Nanobody variants against damage-inducible protein DinB

Target, DinB: MIDGACVRLLARYNRWQNQNIVGTAATLAEAERRRDRGAFFGSIHGTLSHLVWADGMWTSRLVPDAPRPPGGVAESATLYPDWDDLVARRAVLDERLVAFADAIDDGWLTGDLVWFSGAAGRELRQPRWRTILHVFNHQTHHRGQVHAMLTQAGARPGDTDLMLMPE

Starting binder, a nanobody: QVQLQESGGGLVQAGGSLRLSCAASGRTFRIQIMGWYRQAPGKERELVATIYRGGVAEYADSVRGRFTIARDNAKNTVYLQMNSLNPEDTAVYYCNALRKVGPGYEFRGYWGQGTQVTVSS

The site on DinB combines a helical face (Asn18 to Ala26 and Asp84 to Arg96) with loop residues between Asp65 and Asp82. At the start, the binder's CDR3 lies across the helices, CDR1 meets target Ala88, and CDR2 reaches from target Asp85 and Arg89 to the loop, which framework residues also touch. Numbering is sequential along each chain and follows no antibody scheme. All structures and binding effects here come from computation, not measurement.

Each variant is built on and compared with the parent sequence, the best design up to that point. Mutations carry forward only when a variant becomes the parent.

1. With R53K, binding is expected to stay level with the parent sequence, which is kept. In this CDR2 position, arginine and lysine both only graze target Asp85, and the swap retains the positive charge.

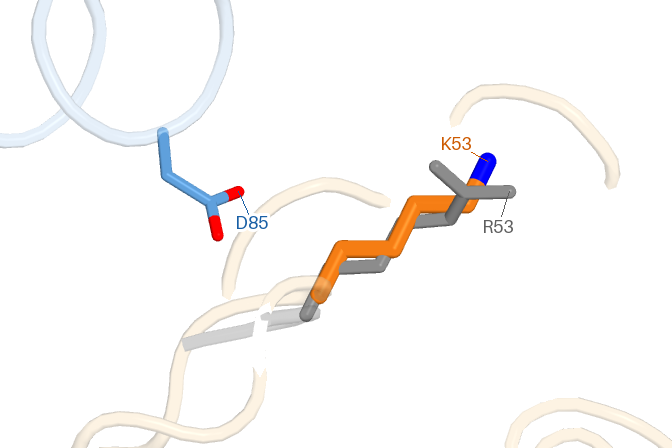
R53K beside target Asp85, with the old side chain in gray, the new one in orange and the target in blue. Each close-up shows one of several predicted models, with close polar atoms joined by dashes; a bond that most other predictions lack is treated as absent in the text.

2. Variant V56Q is predicted to be an improved binder and becomes the parent sequence. In CDR2, valine rests against target Pro70 and Tyr80, whereas glutamine hydrogen-bonds to target Arg89. Binder Gln32 also gains a hydrogen bond to target Asp85, so the new polar contacts seem to outweigh the lost packing here.

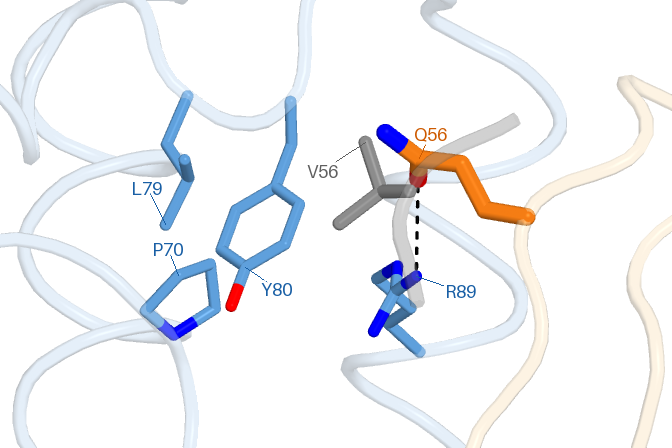
V56Q with target Pro70, Leu79, Tyr80 and Arg89.

3. The computed outcome of R53M, G54N, E58D and F107I together is a large loss of binding. The shorter binder Asp58 lacks the salt bridge to target Arg89, and position 54 loses its backbone hydrogen bond to target Asp85. Binder Met53 stays peripheral, while Ile107 touches the same residues as phenylalanine. The lost polar bonds are plausible causes, but no mutation is isolated.

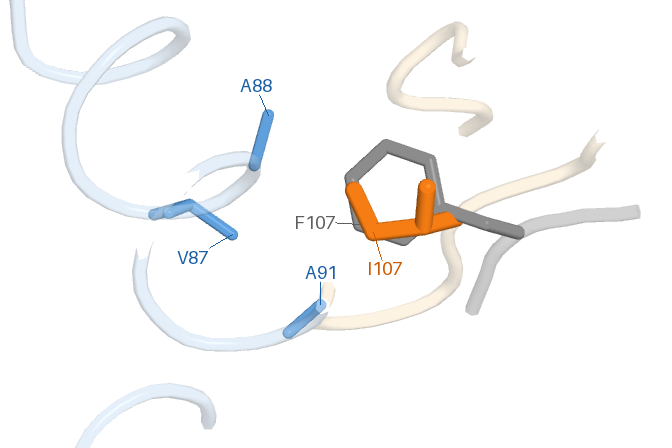
F107I with target Val87, Ala88 and Ala91.

4. Engineered into the parent sequence, Y105K is predicted to loosen binding greatly. The CDR3 tyrosine covers target Asn18, Gln19, Val22, Val87, Arg90 and Ala91 and hydrogen-bonds to Asp94. With lysine, the binder cannot be placed reliably. A positive charge probably suits this partly nonpolar patch beside target Arg90 poorly.

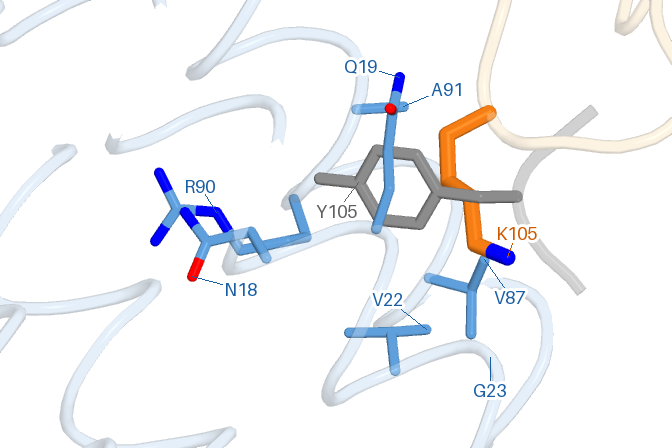
Y105K among target Asn18, Gln19, Val22, Val87, Arg90 and Ala91.

5. Modelled binding under Q32N is severely impaired. Binder Gln32, in CDR1, lies against target Asp84 and Ala88 and hydrogen-bonds to Asp85. Asparagine carries the same amide on a shorter arm and may not reach, though there is no dependable model of the complex to confirm this.

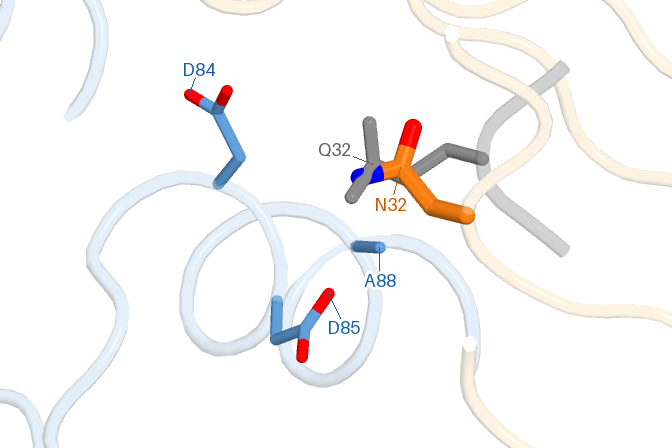
Q32N with target Asp84, Asp85 and Ala88.

6. With R53I, binding is expected to fall far below that of the parent sequence, and the binder's placement becomes uncertain. The arginine's marginal contact with target Asp85 does not explain this. Since lysine is tolerated, a flexible, positively charged side chain may matter near this acidic surface.

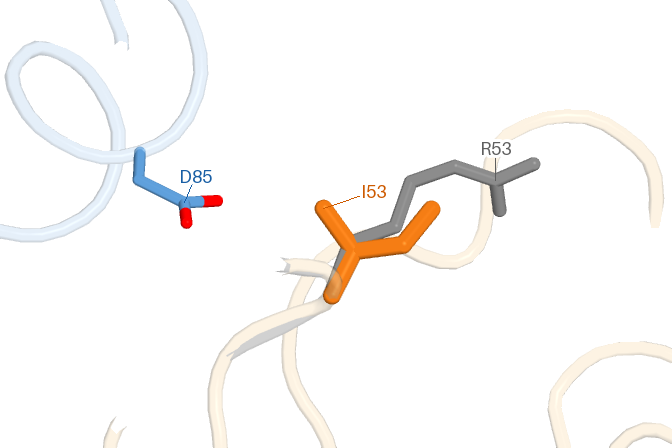
R53I near target Asp85, with the variant laid onto the parent's pose.

7. The variant combining I33V, Y52F, E58W and K100V is predicted to be a badly compromised binder. It removes the charges behind the salt bridges from binder Glu58 to target Arg89 and from binder Lys100 to target Asp84, and trims the side chains at 33 and 52, which meet target Ala88. No trustworthy bound arrangement emerges, and the effects cannot be separated.

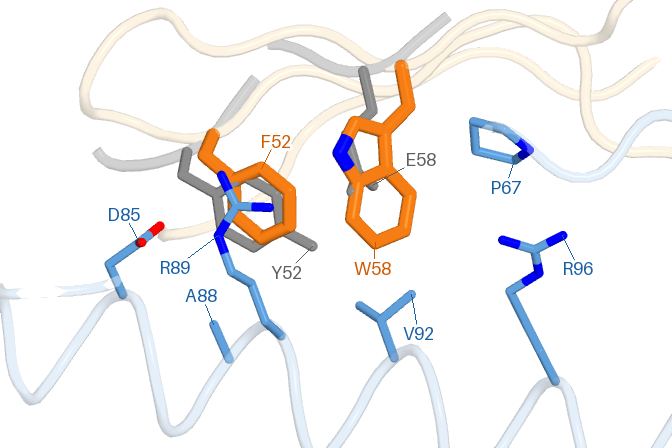
Y52F and E58W with target Pro67, Asp85, Ala88 and Arg89.

8. The computed outcome of Y52T is a large gain in binding, and this variant becomes the parent sequence. The CDR2 tyrosine leans on target Asp85, Ala88 and Arg89; threonine stays against Asp85 and Arg89 and adds a hydrogen bond to Asp85. Target Arg89 also gains packing from binder Ile33 and hydrogen bonds from binder Thr50 and the Gln56 backbone. Removing the bulky ring probably lets the binder close around that arginine.

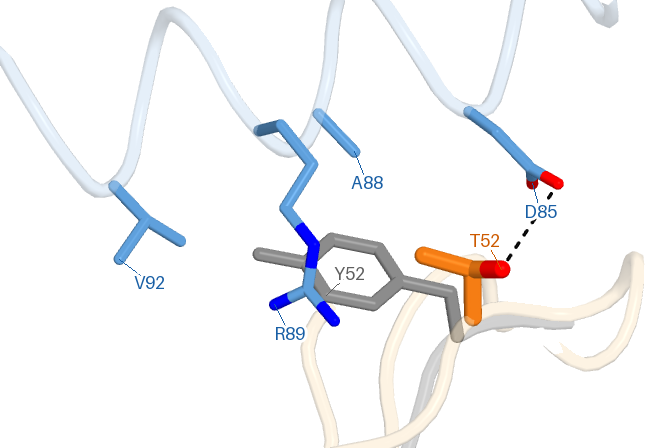
Y52T with target Asp85, Ala88, Arg89 and Val92.

9. Introduced together, R30Y, T52H, Q56F and G104L are predicted to loosen binding sharply, leaving no well-defined complex. Binder Arg30 and Gly104 only skim the target, whereas Thr52 and Gln56 hydrogen-bond to target Asp85 and Arg89, respectively. Rings at 52 and 56 may crowd this polar network, although any of the mutations could contribute.

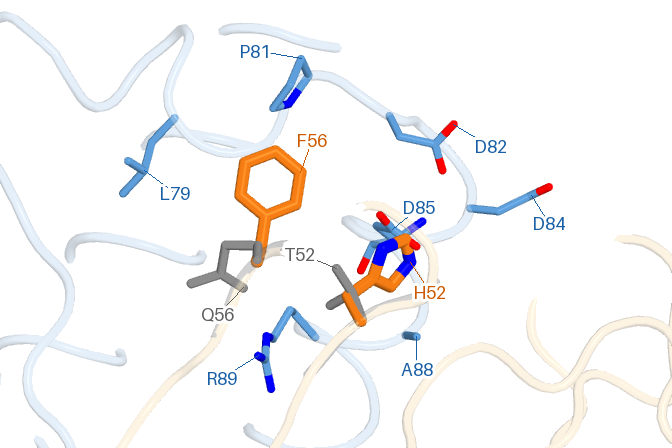
Q56F and T52H near target Leu79, Asp85 and Arg89, with the variant laid onto the parent's pose.

10. Modelled binding under Q32R, R53K, Q56V and R108K is improved, and all four enter the parent sequence. Binder Arg32 replaces a hydrogen bond to target Asp85 with salt bridges to Asp82 and Asp85. The restored binder Val56 gives up the side-chain bond to target Arg89, keeps the backbone one, and nestles against target Pro70, Leu79 and Tyr80. Binder Lys53 and Lys108 make little or no contact. Charge pairing by Arg32 is a plausible contributor, but it is not tested alone.

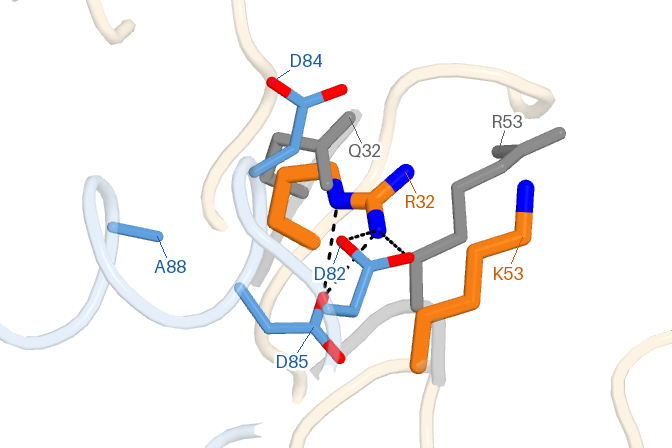
Q32R and R53K with target Asp82, Asp84, Asp85 and Ala88.

11. With T52S, binding is expected to match the parent sequence, so threonine stays. Serine keeps the hydrogen bond to target Asp85 but loses contact with Arg89. A small side chain with a hydroxyl appears to matter more than threonine's methyl group.

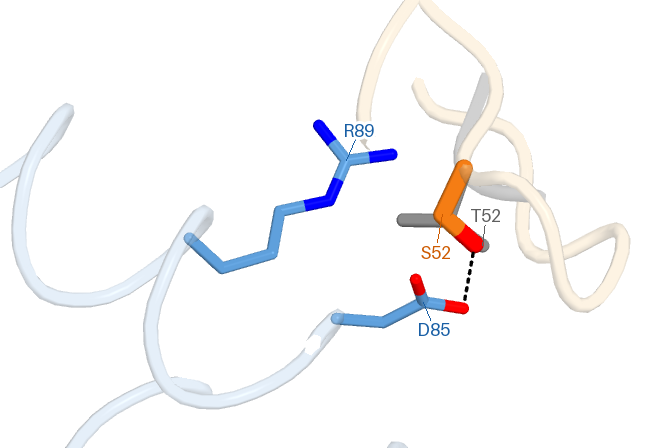
T52S with target Asp85 and Arg89.

12. Variant Y105I is predicted to be equivalent to the parent sequence, which keeps tyrosine. Isoleucine loses contact with target Asn18 and the hydrogen bond to Asp94, yet still covers Gln19, Val22, Val87, Arg90 and Ala91. Taken with Y105K, this suggests that the patch needs nonpolar bulk, which need not be aromatic.

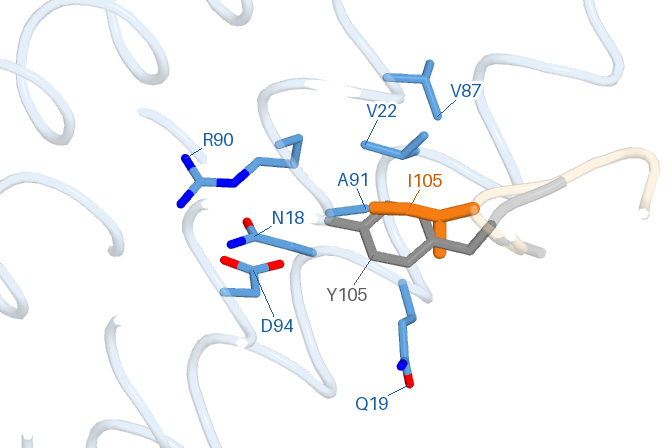
Y105I among target Asn18, Gln19, Val22, Val87, Arg90, Ala91 and Asp94.

13. The computed outcome of T52R is a large loss of binding. The hydroxyl that bonds to target Asp85 is gone, and the binder finds no reliable position. Arginine could in principle pair with that aspartate, but it is probably too large here and brings a like charge close to target Arg89.

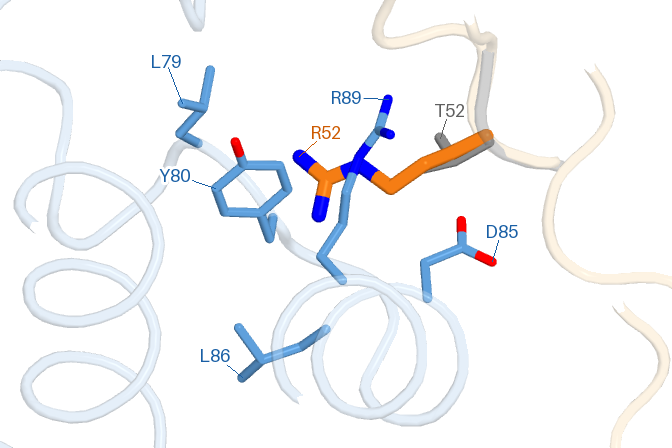
T52R near target Tyr80, Asp85 and Arg89, with the variant laid onto the parent's pose.

14. Engineered into the parent sequence, K100Y is predicted to loosen binding. The CDR3 lysine forms a salt bridge with target Asp84, while tyrosine makes no lasting contact. The neutral ring apparently offers nothing in exchange for the charge pair.

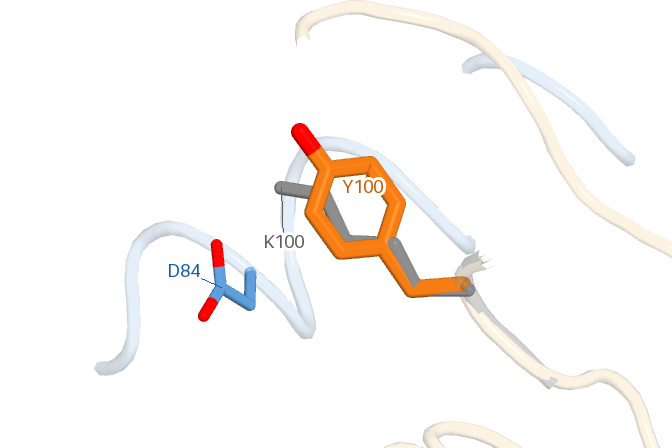
K100Y with target Asp84.

15. Modelled binding under F107Y is preserved, and the parent sequence is unchanged. In CDR3, phenylalanine sits on target Val87, Ala88 and Ala91. Tyrosine loses the Val87 contact but hydrogen-bonds to the Ala88 backbone, which seems a roughly even trade.

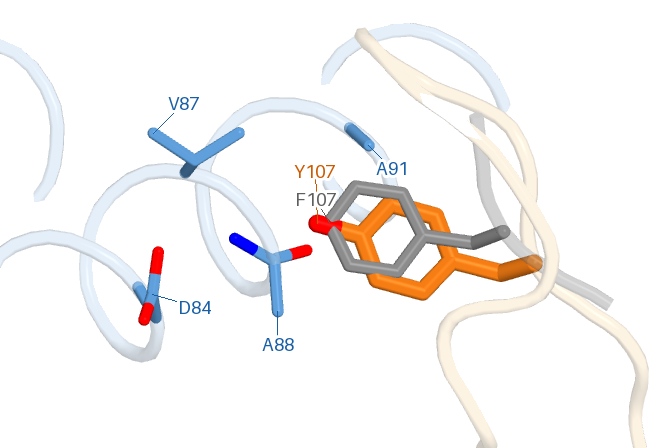
F107Y with target Asp84, Val87, Ala88 and Ala91.

16. With E58I, binding is expected to drop steeply relative to the parent sequence. Binder Glu58 runs along target Pro67, Arg68 and Pro69, hydrogen-bonds to Tyr80 and forms a salt bridge with Arg89; isoleucine touches only Tyr80. The hydrogen bond from binder Thr52 to target Asp85 also disappears, as does the backbone bond between binder Tyr59 and target Arg68. The glutamate thus appears to hold much of CDR2 in register.

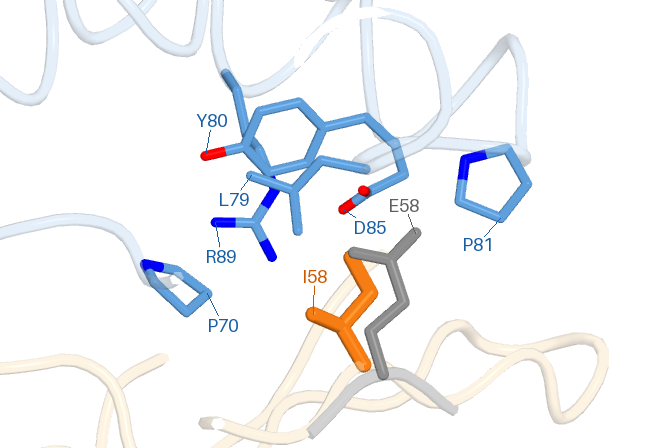
E58I near target Pro70, Tyr80, Asp85 and Arg89, with the parent laid onto the variant's pose.

17. Variant F107W is predicted to be a compromised binder. Tryptophan still meets target Val87, Ala88 and Ala91, but binder Lys100 loses its salt bridge to target Asp84, and binder Tyr105 its contact with target Arg90. The larger ring probably displaces its CDR3 neighbors.

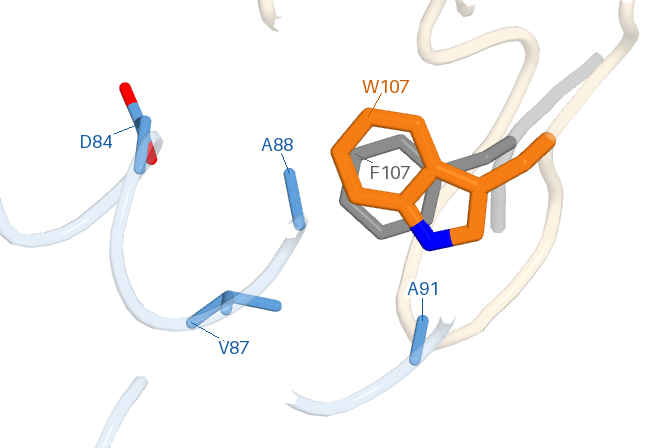
F107W with target Asp84, Val87, Ala88 and Ala91.

18. The computed outcome of V56M is a loss of binding. Methionine keeps the contacts with target Leu79 and Tyr80 and the backbone bond to Arg89, but leaves Pro70. A hydrogen bond regained between binder Tyr105 and the target Ala91 backbone does not compensate. Methionine may offer neither valine's compact fit nor glutamine's side-chain hydrogen bond.

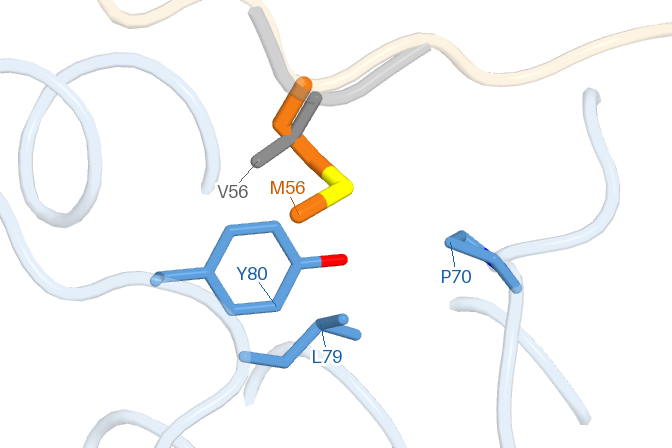
V56M with target Pro70, Leu79 and Tyr80.

The best design overall is variant 10, which differs from the start by Q32R, Y52T, R53K and R108K. It is predicted to bind far better than the starting nanobody, and its interface is modelled with confidence.

Final sequence: QVQLQESGGGLVQAGGSLRLSCAASGRTFRIRIMGWYRQAPGKERELVATITKGGVAEYADSVRGRFTIARDNAKNTVYLQMNSLNPEDTAVYYCNALRKVGPGYEFKGYWGQGTQVTVSS

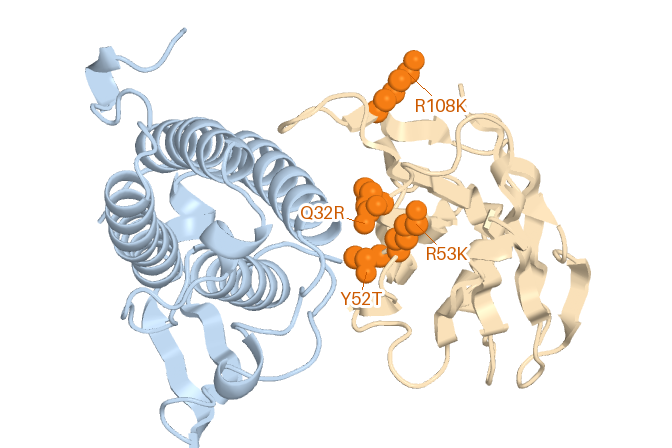
The final complex, with DinB in pale blue, the binder in pale orange and the side chains that differ from the start as orange spheres.

Against DinB, the predictions favor a polar CDR2 network around target Asp85 and Arg89. Binder position 52 does best with a small hydroxyl side chain, threonine or serine, and position 58 with a glutamate that reaches target Arg89 and Tyr80. At binder position 56, valine fits the target loop in the final design, although glutamine is preferred in the starting background.

They also favor positive charge facing target Asp82, Asp84 and Asp85, supplied by binder Arg32, Lys100 and either lysine or arginine at 53. The helical patch around target Val22, Val87 and Ala91 calls for nonpolar cover from CDR3: tyrosine or isoleucine at 105, and phenylalanine or tyrosine at 107.

The binder changes to avoid, as predicted, are bulk at 52, loss of charge at 53, 58 or 100, a shortened amide at 32, methionine at 56, lysine at 105 and tryptophan at 107.